Side-chain substitutions in a minibinder against a Pseudonocardiaceae acyl-CoA thioesterase

The target is an acyl-CoA thioesterase from Pseudonocardiaceae, a type of enzyme that hydrolyses acyl-CoA thioesters.

Target sequence: MSHTLTHRVPFADTDASGRIHWSSVFRWVELAEHELLRAAGVVDVGPFPRRAAEVSYLRGLAAGDEVEIRLDVVRTGRTSVTYGWQVTRDGEVCVEGGHTVVHVDGDGRPAPWPVPAAVSPGR

The site comprises the target's N-terminus, a helix end around Ala40, a turn running from Arg75 to Thr79, and a largely nonpolar loop around Trp113. The binder is a helical protein of 92 residues.

Starting binder sequence: MLSRALEEYREEMEPDDFEFLYKMVKELKEIYDKNGDNPTEAERKLLRERLKEAEKRGIDVGTVSFFFLAAFPEIELEDYARVNKILYRQLQ

This is the structural model for those sequences.
């Protein structure tokens, strides 16, 4: 199961050299994650704790670059989801990685993702 | 052999609950494959009965949904969203 987000690298996500700040990609990937979960019907998309993350920086990105962020669900557990992702520019992988999200309840404890409040106004 | 995702579920729950979930998500997959978004009244009734049984076991519909994804990981996002709609509608 996958989702693709198109994104133009904003100047705010770069450093003084004009290259992306190393952490910027995680914000873009989280946005794609929330879009994927919302599209799947999950109403509470987070943010939730990250248990692990891996990233490889293969090619540089700069302000104004048009990228595609592909996010794949690699594995689901009772209280966790593991994603794999790639950031591509013109079909070339620039950044790739993965991360694991743990769902927590209101007390901060690991718990299964809650069901959306299933209220239909019409019957 | 079970996938790694399903093995994690099996390790974390009672064997009877795992077998119940596995049967339930296979039934849901068959309903979807046959009728898409439009389950028959008999199929909707079956799903409501399964959801009531899940509730008795302490298994919420979110767990059913994510277990389904673990069992059928190749599913496309649009199809998964439709399966979730079918499932959640039975709670209303």

All structures and binding effects described here are computational predictions, not measurements. Each design modifies the running best, initially the starting binder, and is compared with it. Substitutions always refer to the binder.

1. The first design combines L77A, Y80F and Y88W in the binder's fifth helix. Leu77 contacts target Met1, His3, Ala39 and Ala40, Tyr80 contacts target Met1 and Ala40, and Tyr88 lies against target Val115 and Pro116. Predicted affinity increases, and this becomes the running best. Ala77 gives up target His3, Phe80 trades target Ala40 for Trp113, and Trp88 adds target Pro114. The binder shifts, bringing its Asp60 and Ser65 against target Pro112 and Trp113 while losing a salt bridge to target Arg78. Less polar rings plausibly suit this surface, but no substitution can be credited individually.

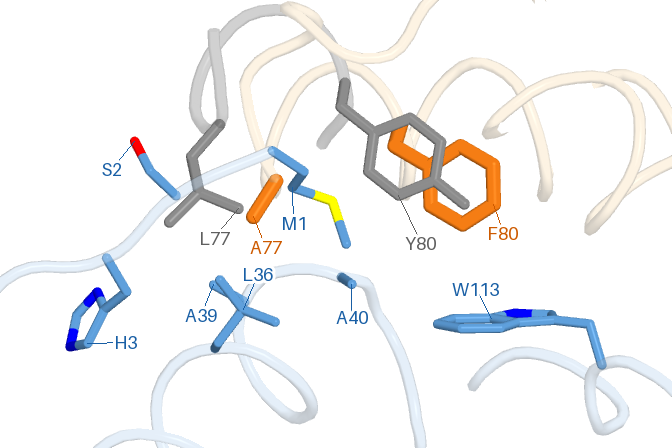
L77A and Y80F near target Met1, Ala40 and Trp113, with old side chains gray, new ones orange and target residues blue. Only one of the repeated predictions is pictured each time, with dashes for its possible hydrogen bonds; the text counts only contacts that most of the models share.

2. S65N, E74Q and A81L are tested together. Ser65 rests on target Trp113, Glu74 grazes target Met1, and Ala81 sits against target Ala40. The modelled interaction gets much weaker, and no reliable binding arrangement emerges. Larger side chains at 65 or 81 may crowd the interface.

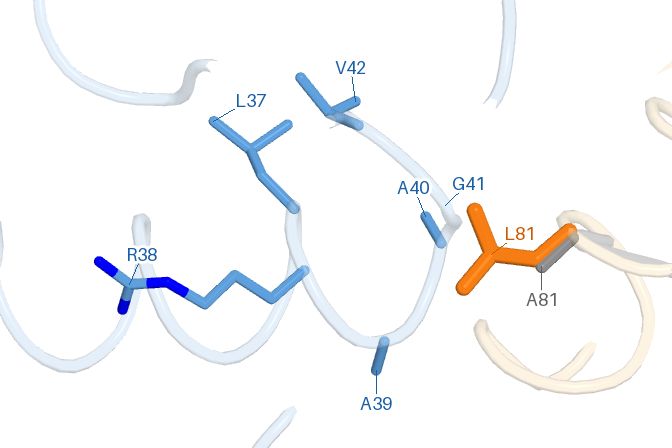
A81L beside target Ala39, Ala40 and Gly41, with the variant overlaid on the earlier pose.

3. D60A, E78D and F80W replace residues that contact target Pro112, brush target Ala39, and meet target Met1 and Trp113, respectively. Predicted affinity decreases sharply, leaving the binder's placement uncertain. An indole may be too large for position 80, though losing Asp60 could also matter.

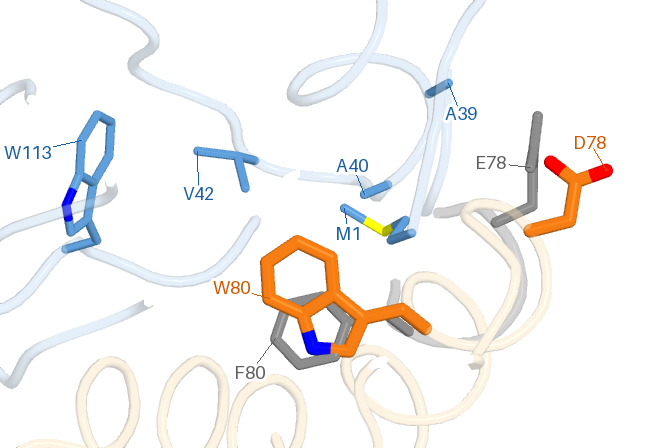
F80W and E78D near target Met1, Ala39 and Trp113.

4. This design carries A5L, D60P and F66I. Ala5 lies at the edge of target Thr76, and Asp60 meets target Pro112. Phe66 nestles among target Thr76, Arg78, Thr79, Val81, His103, Pro112 and Trp113. The modelled interaction gets far weaker, with no dependable pose. Isoleucine probably fills this pocket less well than a flat ring, and proline may distort the binder's loop.

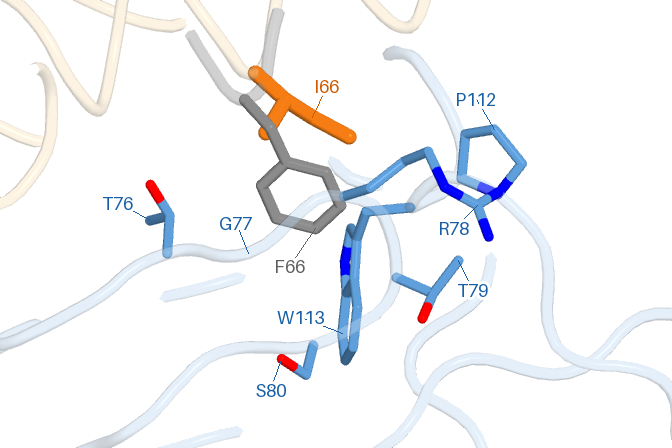
F66I near target Thr76, Thr79, Pro112 and Trp113.

5. L2S, M24F and A54L alter residues with no consistent target contact. Predicted affinity increases, and all three join the running best. The new side chains also stay off the target, although binder Val61 now reaches target Val115 and binder Trp88 exchanges target Pro114 for Trp113. An adjustment in the binder's own packing is possible, but the contacts do not establish a cause.

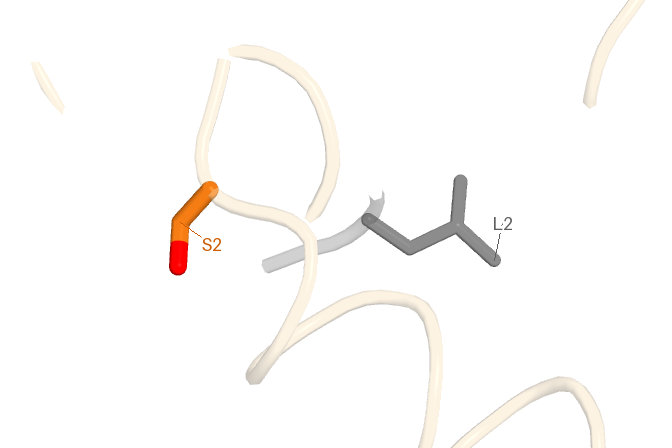
L2S, with the old binder overlaid on the new pose and no target residue close enough to draw.

6. R82K changes a fifth-helix residue that has no regular partner on the target. Predicted affinity is essentially unchanged, so Arg82 stays. Lysine likewise makes no lasting contact and preserves the positive charge, which probably explains the tolerance.

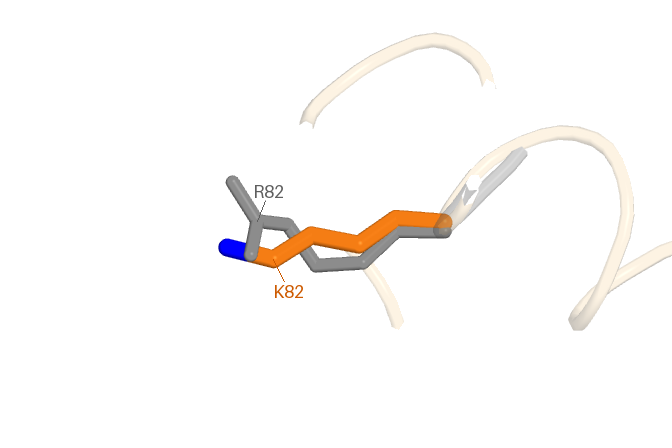
R82K, with no target residue close enough to draw.

7. S65I replaces the serine lying against target Trp113. A large decrease in predicted affinity follows. Ile65 still touches that ring, but binder Trp88 no longer does. This single substitution suggests that a bulky, branched side chain fits poorly here, even beside a hydrophobic partner.

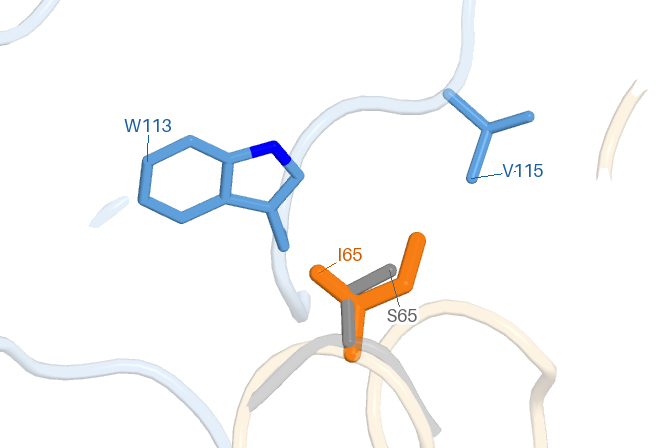
S65I beside target Trp113 and Val115.

8. V61M, F66L and W88F are combined. Val61 touches target Val115, Phe66 occupies its pocket, and Trp88 covers target Trp113, Val115, Pro116 and Val119. The modelled interaction gets much weaker, and the complex cannot be placed with confidence. Shrinking two aromatic residues likely sacrifices packing, although Met61 may contribute.

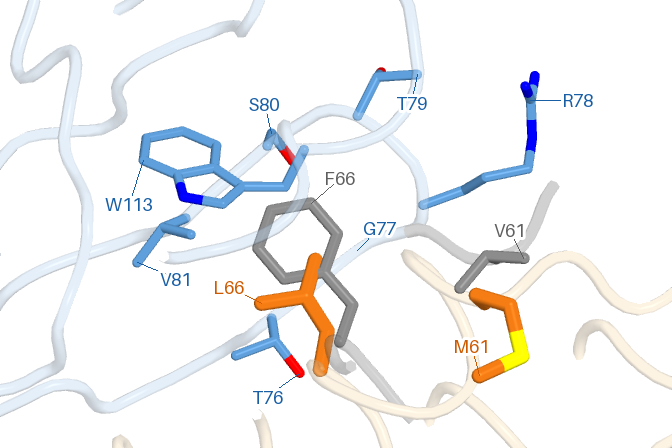
F66L and V61M near target Thr76, Val81 and Trp113.

9. A77M and L91N accompany W88F. Ala77 fits against target Met1, Ala39 and Ala40, Trp88 lies along the target's nonpolar loop, and Leu91 skims target Val119. Predicted affinity decreases steeply, without a trustworthy pose. Crowding at 77 and reduced nonpolar coverage at 88 and 91 are both plausible.

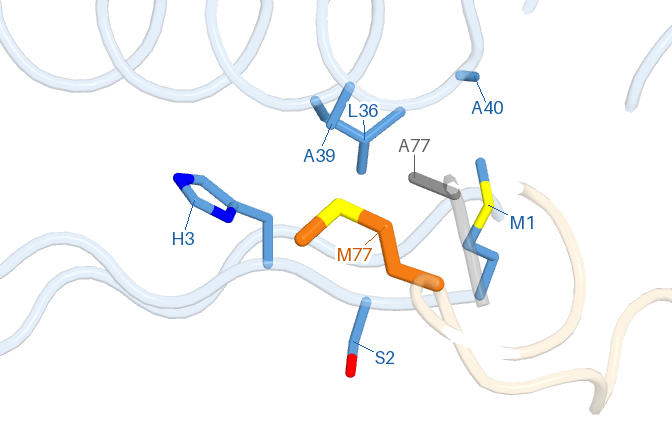
A77M near target Met1, His3, Ala39 and Ala40.

10. A81L, N84R and L91Y enlarge three fifth-helix residues. Ala81 contacts target Ala40, while Asn84 and Leu91 only graze target Trp113 and Val119, respectively. The modelled interaction gets far weaker, and its geometry is unresolved. Leu81, shared with design 2, may hold the two helices apart, but it is never tested alone.

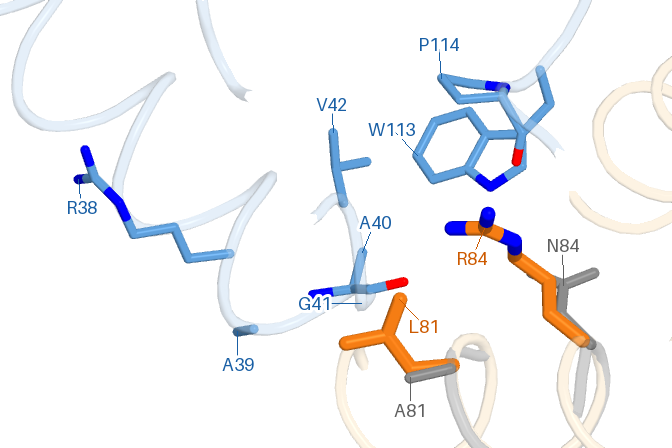
A81L and N84R near target Ala40 and Trp113, with the variant overlaid on the earlier pose.

11. E55L removes a charge from the third helix, at a position without persistent target contact. Predicted affinity decreases. Leu55 makes no steady contact either, yet binder Asp60, Val61 and Trp88 lose target Pro112, Val115 and Trp113, respectively. The effect appears indirect, and its mechanism is unclear.

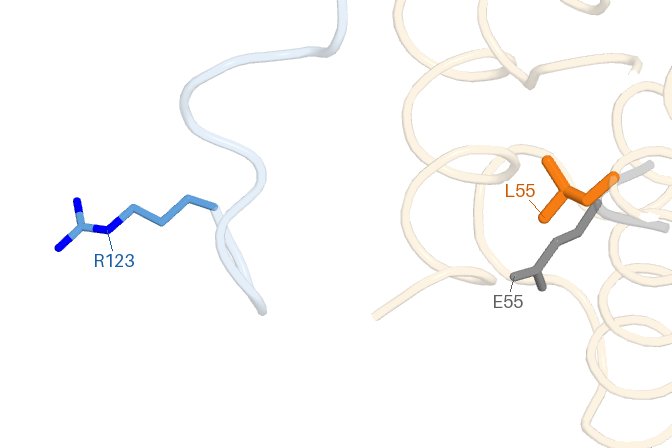
E55L with target Arg123.

12. The substitutions here are I75V, A77L and A81R. Ile75 brushes target Met1, Ala77 contacts target Met1, Ala39 and Ala40, and Ala81 also meets target Ala40. The modelled interaction gets much weaker. Val75 remains peripheral, Leu77 gains target His3 and Leu36 but loses Ala39, and Arg81 adds target Gly41. The longer side chains reach more residues, but may prevent the helix from seating closely.

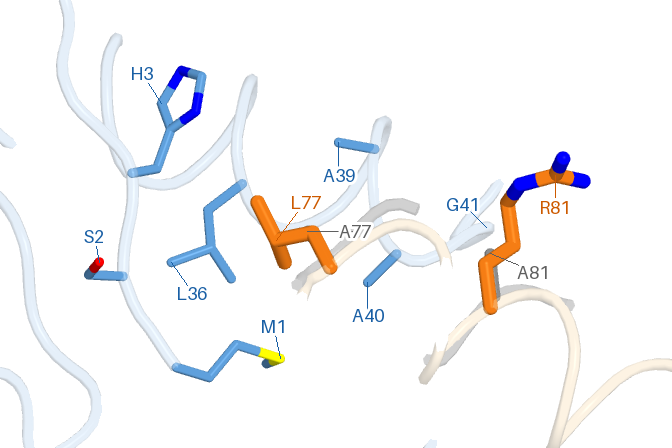
A77L and A81R near target His3, Leu36, Ala40 and Gly41.

13. D60Y replaces the loop aspartate that touches target Pro112. Predicted affinity decreases greatly, and no convincing pose remains. Since the alanine and proline variants also fare poorly, albeit with other substitutions, aspartate's charge or its influence on loop shape may matter more than size alone.

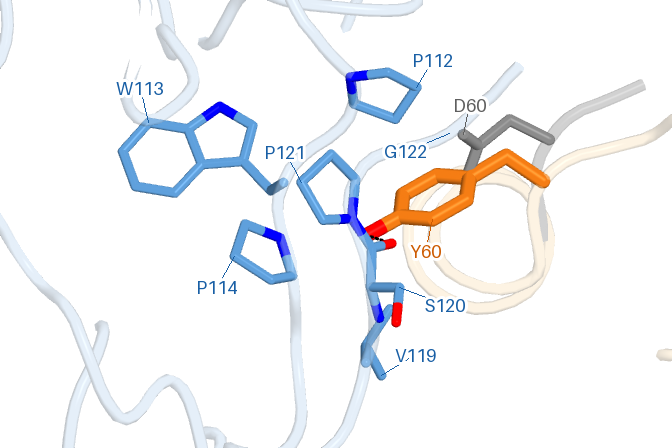
D60Y near target Pro112, Trp113 and Pro114.

14. Y9F and G62M are combined with A81R. Tyr9 hydrogen-bonds to the backbone of target Gly77, Gly62 lies just within reach of target Pro112, Trp113 and Val115, and Ala81 contacts target Ala40. The modelled interaction gets far weaker, with the binder's position in doubt. Phenylalanine lacks the hydrogen-bonding hydroxyl, and the other two substitutions add bulk where space may be limited.

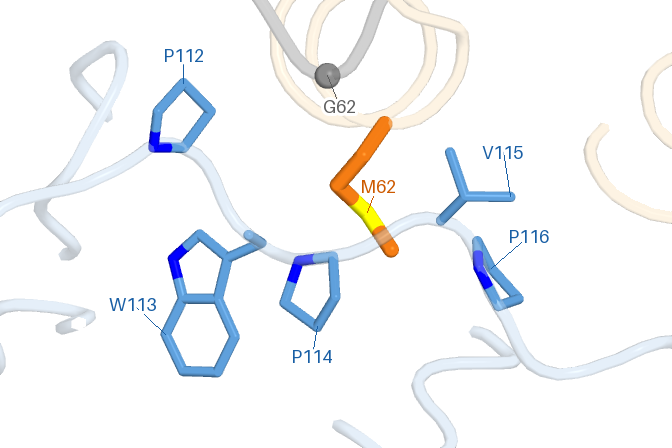
G62M beside target Pro112, Trp113 and Val115.

15. This design introduces V61A, F66A and E76R. Val61 contacts target Val115, Phe66 fills its pocket, and Glu76 grazes target Met1. Predicted affinity decreases. Ala61 loses its contact, Ala66 makes only a backbone hydrogen bond to target Thr76, and Arg76 stays marginal. Binder Asp60 leaves target Pro112 for a salt bridge with target Arg78, and binder Tyr9 loses its hydrogen bond. The vacated pocket is a likely cost. The decrease is milder than with Ile66 or Leu66, so ring loss alone probably does not explain those results.

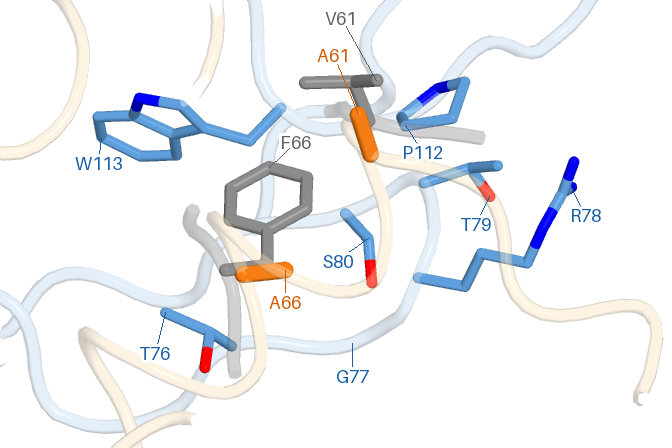
F66A and V61A near target Thr76, Arg78 and Trp113.

16. Y9W replaces the first-helix tyrosine that hydrogen-bonds to the backbone of target Gly77. The modelled interaction gets stronger, making this the running best. Trp9 hydrogen-bonds to both the backbone and side chain of target Thr76 and packs against target Thr76, Gly77 and Arg78, while binder Val61 loses target Val115. The indole probably suits this turn by combining a broad face with a hydrogen-bond donor.

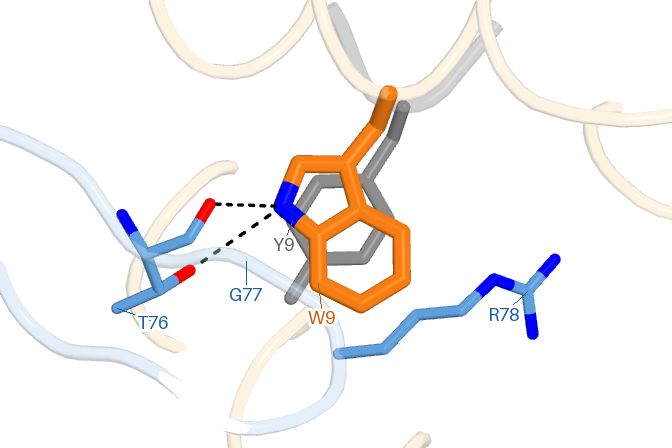
Y9W beside target Thr76, Gly77 and Arg78.

17. M13Q, E76K and E78T change residues that lightly touch target Arg78, Met1 and Ala39, respectively. Predicted affinity decreases, and the running best stands. All three replacements remain peripheral, and binder Val61 regains target Val115. These contacts do not explain the decrease, though the loss of negative charge might contribute.

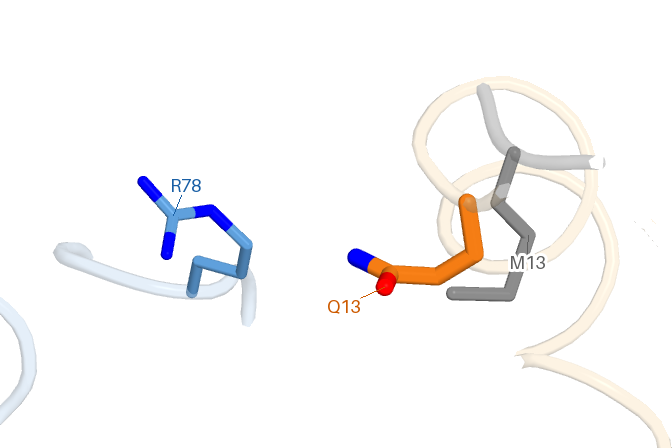
M13Q beside target Arg78.

Design 16 is the best overall, carrying L2S, Y9W, M24F, A54L, L77A, Y80F and Y88W. Its predicted affinity is far higher than that of the starting binder, and its interface is modelled with confidence.

Final binder sequence: MSSRALEEWREEMEPDDFEFLYKFVKELKEIYDKNGDNPTEAERKLLRERLKELEKRGIDVGTVSFFFLAAFPEIEAEDFARVNKILWRQLQ

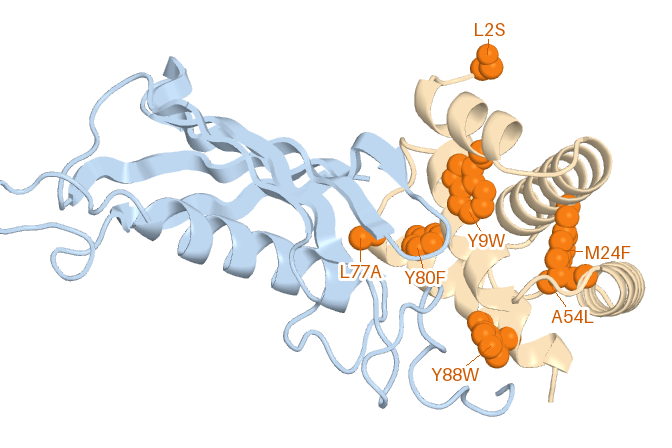
The final complex, with the target pale blue, the binder pale orange and side chains that differ from the start as orange spheres.

Against this target, the predictions favor aromatic residues at four binder positions. Trp9 packs on and hydrogen-bonds to the target turn at Thr76, and Phe66 fills the pocket between that turn and target Trp113. Phe80 spans target Met1 and Trp113, while Trp88 covers target Val115, Pro116 and Val119. Supporting contacts include a salt bridge from binder Glu8 to target Arg75, packing of binder Leu69 on target Met1 and Thr76, and a backbone hydrogen bond from binder Pro73 to target Met1.

The predictions also favor small residues where the surfaces approach closely: Ser65 against target Trp113, and Ala77 and Ala81 against target Ala40. They support keeping binder Asp60 and Glu55. Single substitutions argue against isoleucine at 65, tyrosine at 60 and leucine at 55. Enlarging 77 or 81 and shrinking 66 or 88 also appear unfavorable, although that evidence comes only from combined substitutions.